Client: The target is an ABM domain-containing protein from Rhodobacterales: MFVVTVTFTLKPGKRSAFLPLMVENASTSLRGEPGCQQFDVCLGDDPETVFLYEVYDDSMAFSAHLESAHFQSFDTAVADMIATKVVHQYSEVIR

The starting antibody Fv is: VH: DVQLQESGPSLVKPSQTLSLTCSVTGDSITDGYWSWIRKFPGNRLEYMGYVGKKGKTYYNPSLKSRISITRDTSKNQYYLDLNSVTTEDTATYYCANVNKGYWGQGTLVTVSA VL: DIVLTQSPATLSVTPGNSVSLSCRASQSVGLLLHWYQQKSHESPRLLIKYASILESGIPSRFSGSGSGTDFTLSINSVETEDFGMYFCQQSAEKPLTFGGGTKLEIK

Structure prediction before any mutation:
């Protein structure tokens, strides 16, 4: 298992434009990437924060995600909506 | 205001290498997916490939042994090399960032003896 | 490769009337379907992204709908500057592919 977490802090007023694109990227990953096991889009109390919990078979499966057409379309489409993006990766998962 | 402009020869002989330059102004090529696309007679469009962040490339499998896309970030330019051309490579060639909707004007390249 | 089939190949219309252009994908592309206009001797111009999101600067008479495999570009009250070629393009799978186009011409 290979876990990736992403915390986006969005620019003010951008959540309504960001979320549909984020959800489409998550859905396409689950339908179209054999190595994508889980892709959750999480919202908390802060309206400017979006948290992702992603589970892949291994680090190569995550690399395939980053090279996918749908991720690259998403990445380009949301680039000007993001204030900060923090990514963490975990290769050891205890259940 | 972002502009992409193709430059290079309009006539190439069979078996030679087709080499084109895309000059980009108004945006940096350091990030993003900077592509080449060609339009054949009859209006069929073919996505050829891109060069992106850290010089990473993707090539359409239909062209993979013949195509090379490179960049020079100091000049804000990226390049197409297509080896061993035939008359079937006659097309209008576009540089583009398809995901952003940026396209050059296109340049017609004719492959003829 | 994902094949995009556009119909009709040619659409003749009188200015002021409304039209719909079809794009069908050989497999689901979700919402990752985009529409371009290309007039003679010009570069392609992005009209609609993600099936239905109007690109900045594009007149509101253009709209897009659909998901999965069936998509429609609609032009409400066609104007004389709207004549030309229209292409759909998918970004769900590499290589990116384009439809064969619909020519919109004056009736």
């Amino acid at each position: 298992m290979f876990v990736v977490t992403v915390t986006f802090t969005l620019k003010p007023g951008k959540r309504s434009a960001f979320l549909p694109l984020m959800v489409e990227n998550a859905s396409t990953s689950l339908r179209g990437e054999p190595g994508c096991q889980q892709f959750d889009v999480c919202l908390g109390d802060d309206p400017e924060t979006v948290f992702l919990y992603e589970v892949y078979d291994d680090s190569m499966a995550f690399s395939a995600h980053l090279e996918s057409a749908h991720f690259q379309s998403f990445d380009t489409a949301v680039a000007d909506m993001i204030a900060t993006k923090v990514v963490h990766q975990y290769s050891e998962v205890i259940r | 205001d972002v502009q992409l402009q193709e430059s290079g020869p309009s006539l190439v002989k069979p078996s030679q290498t087709l080499s084109l330059t895309c000059s980009v102004t108004g945006d940096s090529i350091t990030d993003g997916y900077w592509s080449w696309i060609r339009k054949f007679p009859g209006n069929r469009l073919e996505y050829m490939g891109y060069v992106g962040k850290k010089g990473k490339t993707y090539y359409n499998p239909s062209l993979k042994s013949r195509i090379s896309i490179t960049r020079d970030t100091s000049k804000n330019q990226y390049y197409l090399d297509l080896n061993s051309v035939t008359t079937e490579d006659t097309a209008t060639y576009y540089c583009a960032n398809v995901n952003k909707g940026y396209w050059g004007q296109g340049t017609l390249v004719t492959v003829s003896a | 490769d994902i094949v995009l089939t556009q119909s009709p190949a040619t659409l003749s219309v009188t200015p002021g009337n409304s039209v719909s252009l079809s794009c069908r994908a050989s497999q689901s592309v979700g919402l990752l379907l985009h529409w371009y206009q290309q007039k003679s001797h010009e570069s392609p111009r992005l009209l609609i992204k993600y099936a239905s999101i109007l690109e900045s600067g594009i007149p509101s008479r253009f709209s897009g709908s659909g998901s999965g495999t069936d998509f429609t570009l609609s032009i409400n009250s066609v104007e004389t500057e709207d004549f030309g070629m229209y292409f759909c393009q998918q970004s769900a799978e590499k290589p990116l592919t384009f439809g064969g186009g619909t020519k919109l011409e004056i009736k």

Consultant: Every structure and outcome here is a computed prediction, with no experimental confirmation.

Client: Numbering each chain sequentially, heavy-chain Tyr33 rests against target Gln72, while light-chain Tyr50 touches target Leu21 and hydrogen-bonds to Ser73 and Phe74. Do Tyr33→Gly and Tyr50→Arg impair binding?

Consultant: Yes, predicted binding is far weaker. No reliable pose emerges, so contacts cannot explain why.

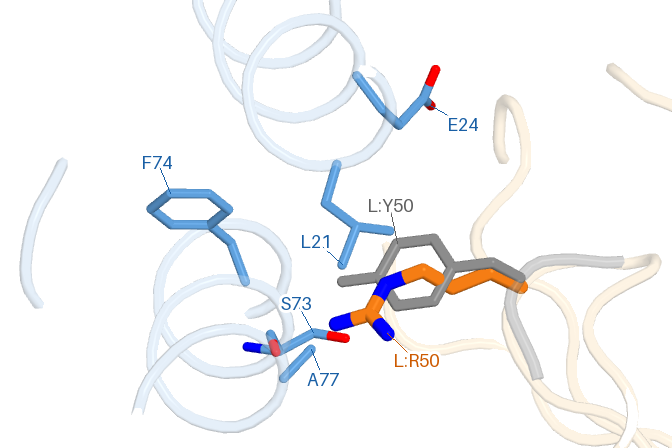
Light-chain Tyr50→Arg is overlaid on the parent pose, old side chain gray and new orange, with target Leu21, Ser73 and Phe74 in blue. These views use one predicted model apiece and draw its polar contacts as dashes; only those that persist from model to model count as bonds in the text.

Client: Do heavy-chain Tyr33→Ser, at the target Gln72 contact, and light-chain His34→Gln, where histidine grazes target Ser73, improve complementarity?

Consultant: No, modelled binding worsens greatly. The placement is uncertain, and either change could be responsible.

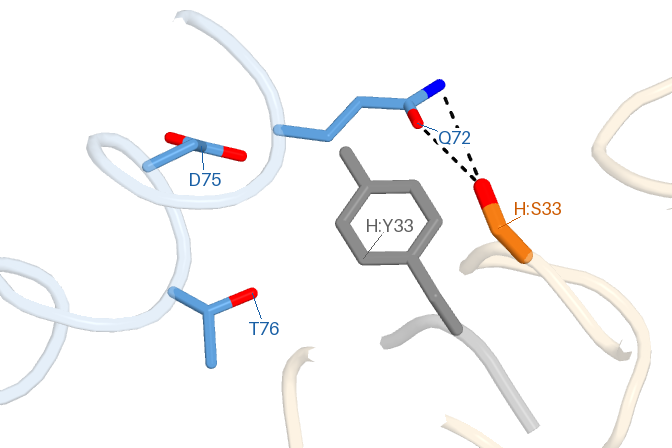
Heavy-chain Tyr33→Ser appears with target Gln72, Asp75 and Thr76.

Client: Describe binding with heavy-chain Tyr33→Lys plus light-chain Leu32→Ile and Tyr50→Leu. These replace the same two tyrosines and a leucine touching target Thr28 and His70.

Consultant: It is predicted to be far weaker than the parent sequence's, with no dependable pose. Losing the aromatic rings may contribute.

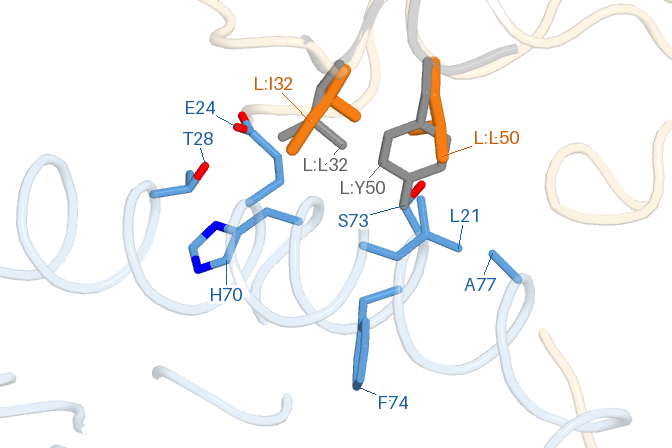
Light-chain Tyr50→Leu and Leu32→Ile are overlaid on the parent pose near target Leu21, Thr28 and His70.

Client: Light-chain Ser91 hydrogen-bonds to target Ser73 and, backbone to backbone, His70. Does Ser91→Tyr impair binding?

Consultant: Yes, severely in the prediction, which finds no convincing pose. The ring probably needs more room than this site offers.

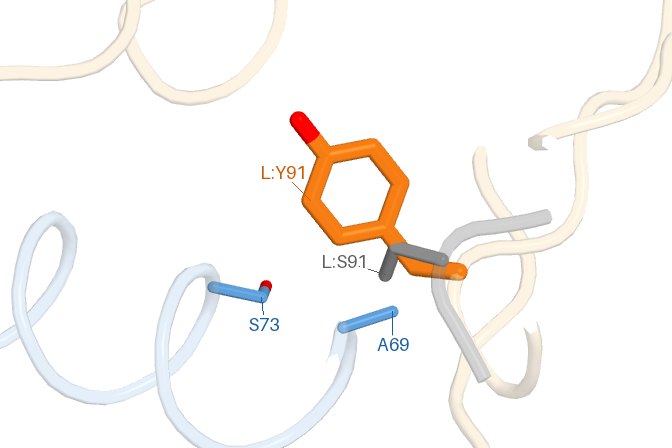
Light-chain Ser91→Tyr appears with target Ala69 and Ser73.

Client: Heavy-chain Lys54 has no stable contact, and heavy-chain Asn99 touches target Thr76. Do Lys54→Ser and Asn99→Leu improve complementarity?

Consultant: Yes, predicted binding improves, and both enter the parent sequence. The leucine spans target Gln72, Ser73 and Thr76, heavy-chain Lys53 gains a salt bridge to target Asp75, and light-chain Tyr50 settles against target Ser73. Fuller packing may help, though neither change is isolated.

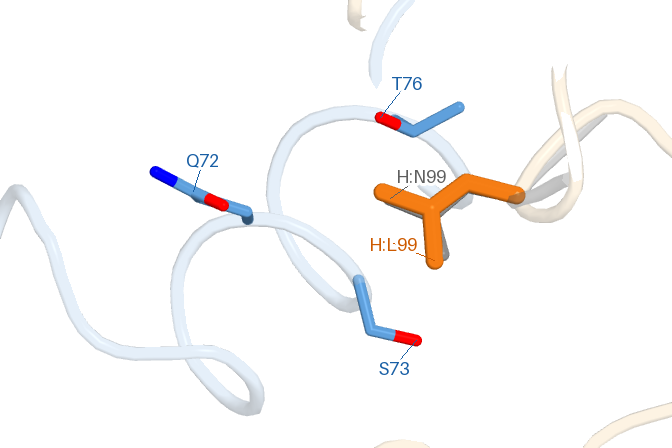
Heavy-chain Asn99→Leu appears with target Gln72, Ser73 and Thr76.

Client: Describe binding with heavy-chain Tyr33→Lys, Leu99→Tyr and Lys100→Tyr, whose old side chains together cover target Gln72, Ser73 and Thr76.

Consultant: It is computed to be much weaker. Without a trustworthy pose, the cause stays open.

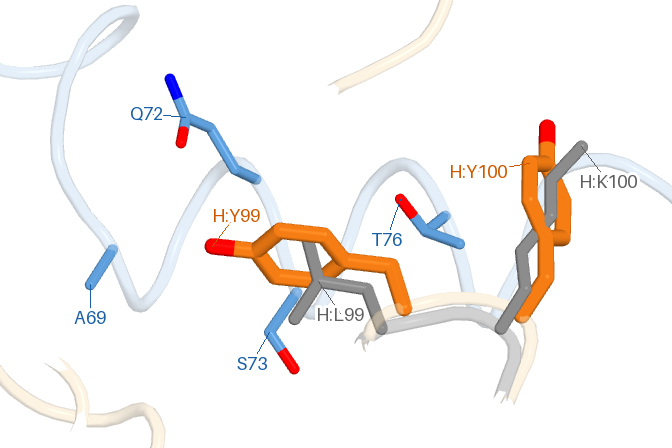
Heavy-chain Leu99→Tyr and Lys100→Tyr are overlaid on the parent pose near target Gln72, Ser73 and Thr76.

Client: Do heavy-chain Val98→Pro and light-chain Leu31→Ile and Ile53→Leu impair binding? The valine makes no lasting contact, the leucine touches and backbone-bonds to target Glu24, and the isoleucine grazes target Leu21.

Consultant: No, they improve predicted binding and are all kept. Light-chain Ile31 preserves the target Glu24 contacts, light-chain Leu53 now packs against target Leu21, and heavy-chain Tyr33 reaches target Asp75. These gains may outweigh heavy-chain Leu99 and Lys100 leaving target Gln72 and Thr76, respectively.

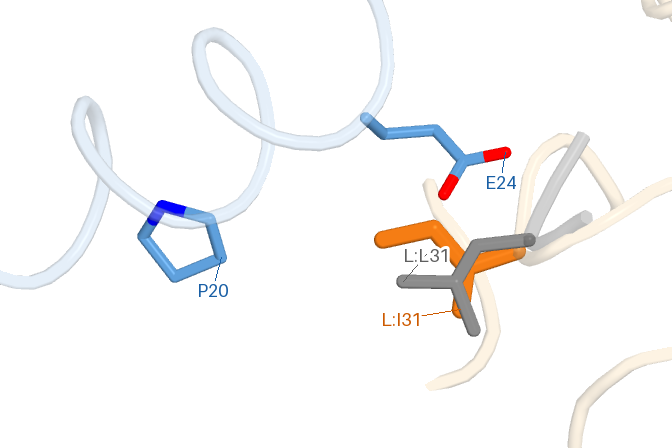
Light-chain Leu31→Ile appears with target Pro20 and Glu24.

Client: Heavy-chain Lys53 pairs with target Asp75, and light-chain Leu32 now touches target Glu24 and His70. Do Lys53→Gly and Leu32→Pro improve the fit?

Consultant: No, modelled binding worsens sharply. Both positions disengage, the pose shifts, and hydrogen bonds to target Asp75 and Glu24 disappear. The old residues may help orient the antibody.

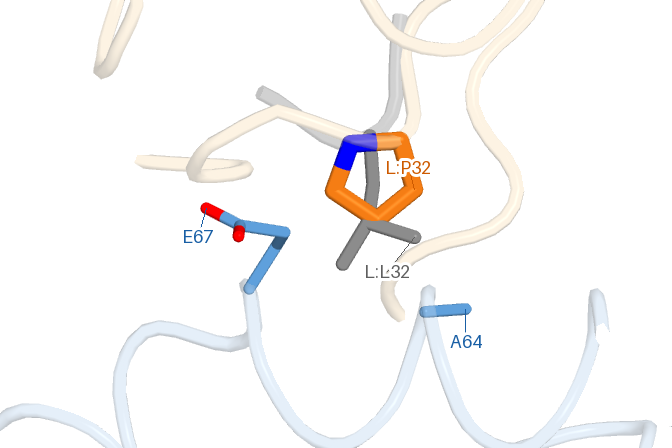
Light-chain Leu32→Pro appears near target Ala64 and Glu67, with the parent overlaid on the new pose.

Client: Describe binding with heavy-chain Leu99→Ser, where leucine lies against target Ser73 and Thr76.

Consultant: It is predicted to be far weaker. Serine retains only target Thr76, which heavy-chain Lys100 also regains, and light-chain Leu53 loses target Leu21. This step isolates the leucine, whose nonpolar bulk probably fills space that serine cannot.

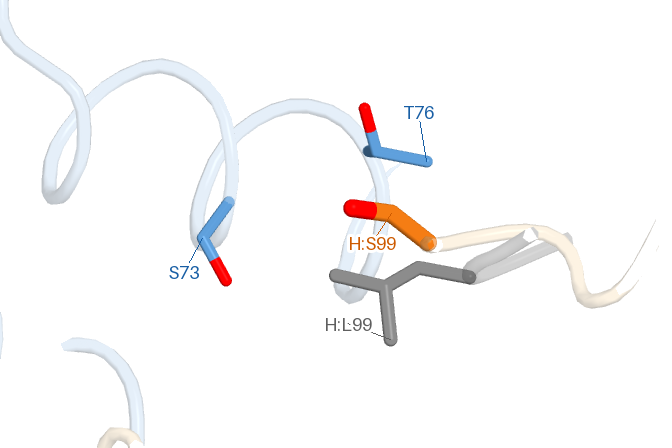
Heavy-chain Leu99→Ser appears with target Ser73 and Thr76.

Client: Do heavy-chain Tyr50→Phe and Leu99→Phe impair binding? They replace that leucine and a tyrosine that touches and hydrogen-bonds to target Gln72.

Consultant: Yes, computed binding falls steeply. The hydroxyl's bond goes, as do the target Asp75 salt bridge and light-chain Leu53's packing, although heavy-chain Phe99 and light-chain Lys94 gain contact with target Gln72. The missing hydroxyl or the added bulk could be responsible.

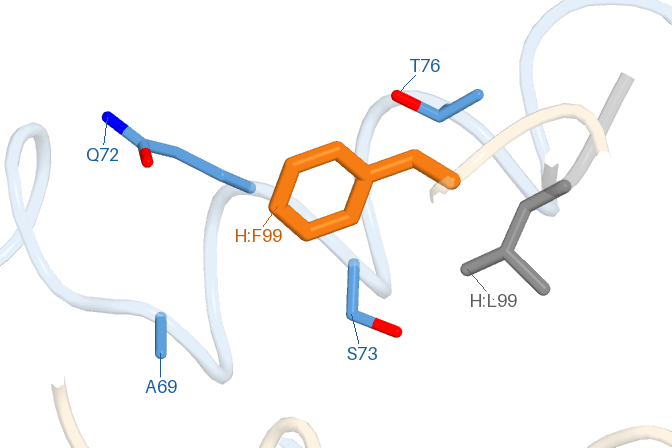
Heavy-chain Leu99→Phe appears with target Gln72, Ser73 and Thr76.

Client: Heavy-chain Tyr33 touches target Gln72 and hydrogen-bonds to Asp75, while light-chain Ser91 bonds to target Ser73. Do Tyr33→Ile and Ser91→Tyr improve complementarity?

Consultant: No, predicted binding is far worse, with no reliable pose. The light-chain change did that alone, so this says little about the isoleucine.

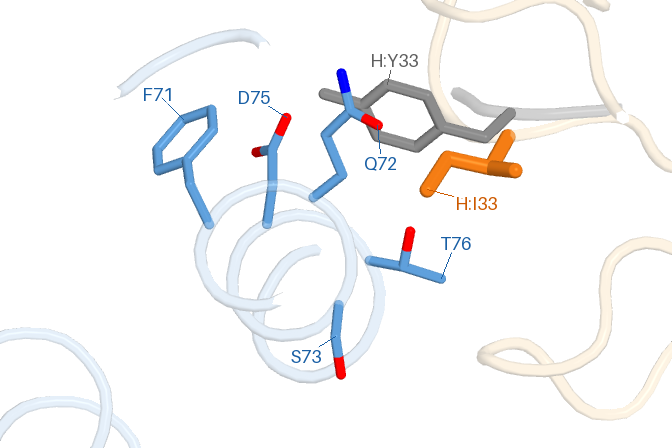
Heavy-chain Tyr33→Ile is overlaid on the parent pose near target Gln72 and Asp75.

Client: Describe binding with heavy-chain Tyr33→Trp plus light-chain Leu53→Ile and Ala92→Gly. The tyrosine meets target Gln72 and Asp75, the leucine meets target Leu21, and the alanine skims target Ala69 and His70.

Consultant: It is modelled as much weaker. Tryptophan contacts target Phe71 and Gln72 but not Asp75, which now has the like-charged heavy-chain Asp31 nearby. Isoleucine and glycine only graze the target, and light-chain Tyr50 loses its bond to target Ser73. Repulsion and lost contacts may both contribute.

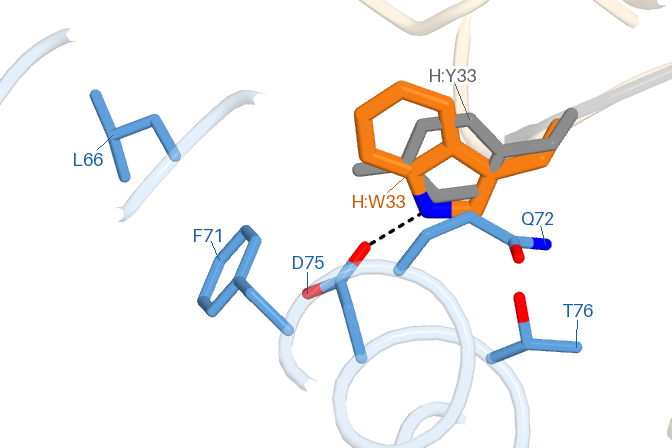
Heavy-chain Tyr33→Trp appears with target Phe71, Gln72 and Asp75.

Client: Does light-chain Ala92→Val, at that faint contact with target Ala69 and His70, impair binding?

Consultant: No, it improves predicted binding and joins the parent sequence. Valine additionally brushes target Thr28, and light-chain Lys49 gains a hydrogen bond to the target Ala77 backbone. Better filling is plausible, though such light contacts explain little.

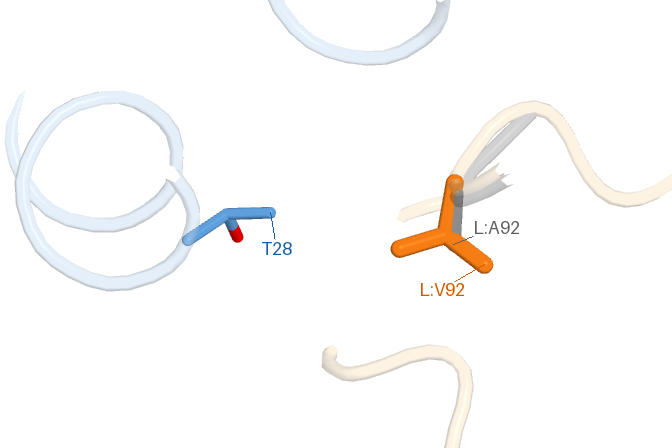
Light-chain Ala92→Val appears with target Thr28.

Client: Light-chain Tyr50 lies against target Leu21 and Ala77, hydrogen-bonding to Ser73 and the Phe74 backbone. Does Tyr50→Val improve the fit?

Consultant: No, computed binding worsens greatly. Valine keeps only target Leu21, and light-chain Leu53 and Lys94 lose packing too. The site appears to need tyrosine's reach and hydroxyl.

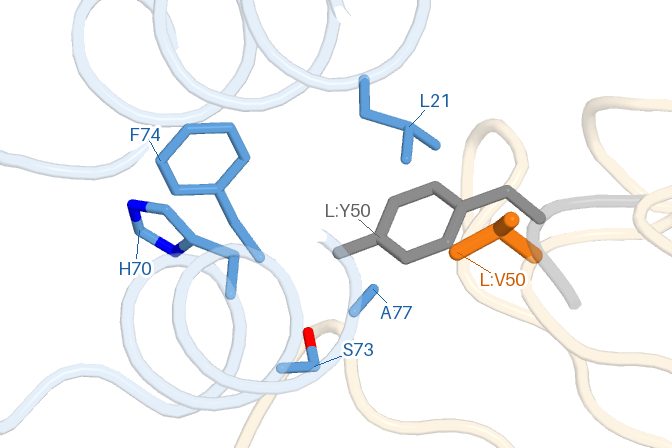
Light-chain Tyr50→Val appears with target Leu21, Ser73, Phe74 and Ala77.

Client: Describe binding with heavy-chain Lys53→Ala and light-chain Ser91→Ile, replacing partners of target Asp75 and Ser73, respectively.

Consultant: It is predicted to be far weaker. The salt bridge vanishes, isoleucine meets target Ser73 without hydrogen-bonding, and heavy-chain Tyr33 loses target Asp75. New packing elsewhere apparently cannot replace these polar contacts.

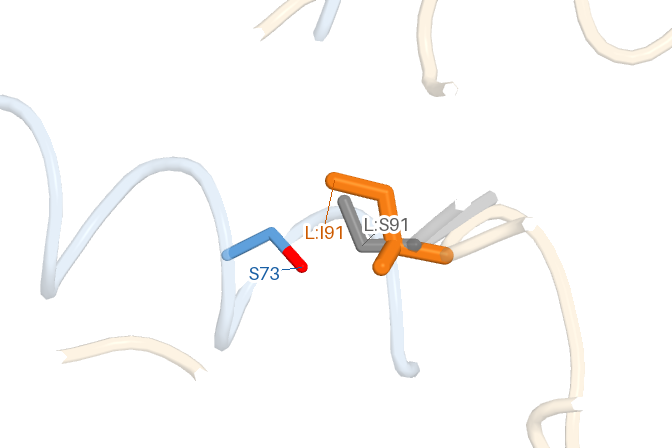
Light-chain Ser91→Ile appears with target Ser73.

Client: Do light-chain Ser91→Asn and Val92→Leu impair binding? The serine bonds to target Ser73, and the valine skims target Thr28, Ala69 and His70.

Consultant: Yes, modelled binding is impaired. Asparagine trades that bond for packing and a backbone bond to target His70, while leucine still only skims. Hydrogen bonds to target Glu24 and Ala77 disappear, perhaps because larger side chains nudge the light chain.

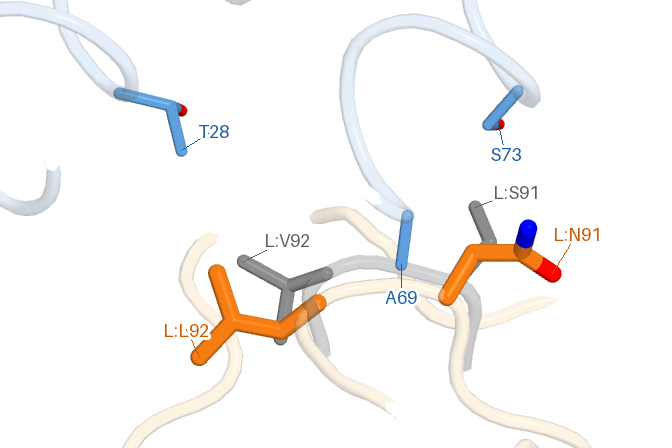
Light-chain Ser91→Asn and Val92→Leu appear with target Thr28, Ala69 and Ser73.

Client: Heavy-chain Lys56 forms a salt bridge with target Glu67, and light-chain Leu96 grazes target Ala69. Do Lys56→Glu and Leu96→Pro improve complementarity?

Consultant: No, predicted binding is about unchanged, so the parent sequence stays. Both positions lose contact and heavy-chain Tyr33 releases target Asp75, while light-chain Lys94 gains a bond to target Gln72. This salt bridge may be dispensable, or its loss offset.

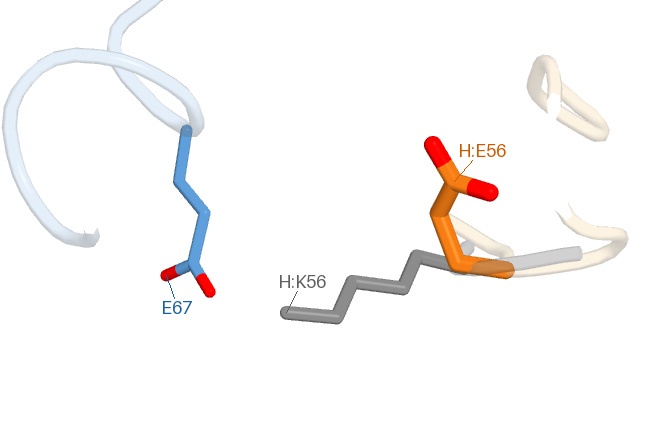
Heavy-chain Lys56→Glu appears with target Glu67.

Client: Describe binding with light-chain Ile31→Pro and Ser91→Asp, where the old residues hydrogen-bond to target Glu24 and Ser73, respectively.

Consultant: It is computed to be much weaker. Proline, lacking an amide hydrogen, still touches target Glu24 but loses the backbone bond. Aspartate bonds to target Ser73 and His70, yet light-chain Lys49, Tyr50 and Leu53 each lose an interaction. The lost backbone bond, crowding or added charge could be responsible.

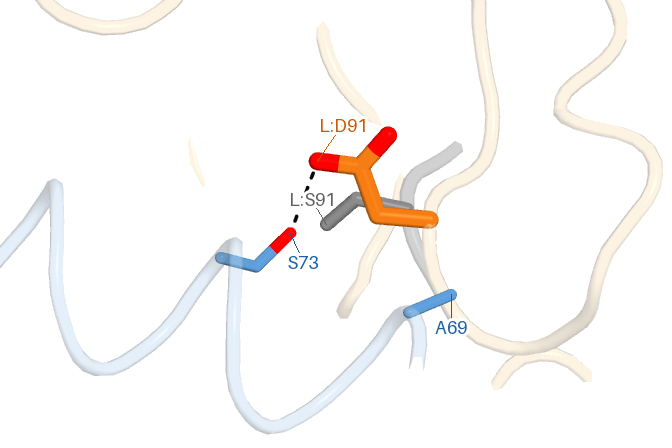
Light-chain Ser91→Asp appears with target Ala69 and Ser73.

Client: Which design comes out best?

Consultant: The one carrying heavy-chain Lys54→Ser, Val98→Pro and Asn99→Leu with light-chain Leu31→Ile, Ile53→Leu and Ala92→Val. It has a confidently modelled interface and far better predicted binding than the start: VH: DVQLQESGPSLVKPSQTLSLTCSVTGDSITDGYWSWIRKFPGNRLEYMGYVGKSGKTYYNPSLKSRISITRDTSKNQYYLDLNSVTTEDTATYYCANPLKGYWGQGTLVTVSA VL: DIVLTQSPATLSVTPGNSVSLSCRASQSVGILLHWYQQKSHESPRLLIKYASLLESGIPSRFSGSGSGTDFTLSINSVETEDFGMYFCQQSVEKPLTFGGGTKLEIK

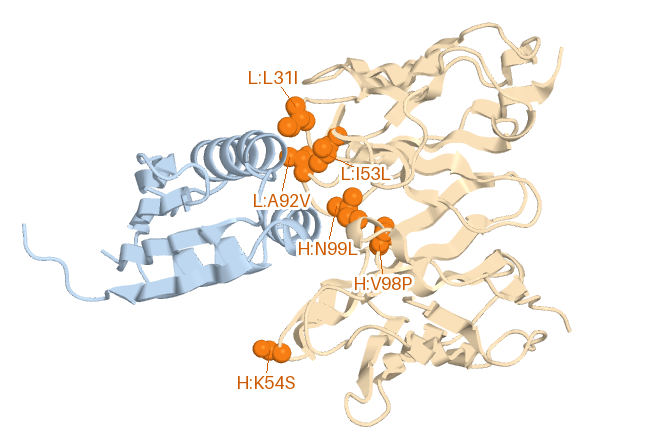
The final complex shows the target pale blue and the binder pale orange, with changed side chains as orange spheres.

Client: What does this target want from a binder?

Consultant: The predictions favor close packing and hydrogen bonds along the target helix from Gln72 to Ala77. Single changes give the clearest support to tyrosine at light-chain 50, a small serine at light-chain 91, valine at light-chain 92 and nonpolar leucine at heavy-chain 99.

Combined changes suggest, less firmly, keeping heavy-chain Tyr33 and Tyr50 around target Gln72, and a positive heavy-chain Lys53 opposite target Asp75. They also favor aliphatic light-chain Ile31, Leu32 and Leu53 against the patch formed by target Leu21, Glu24 and His70. The salt bridge to target Glu67 seems less important.

The predictions argue against replacing those tyrosines, enlarging light-chain Ser91, putting serine or an aromatic ring at heavy-chain 99, or placing proline at light-chain 31 or 32.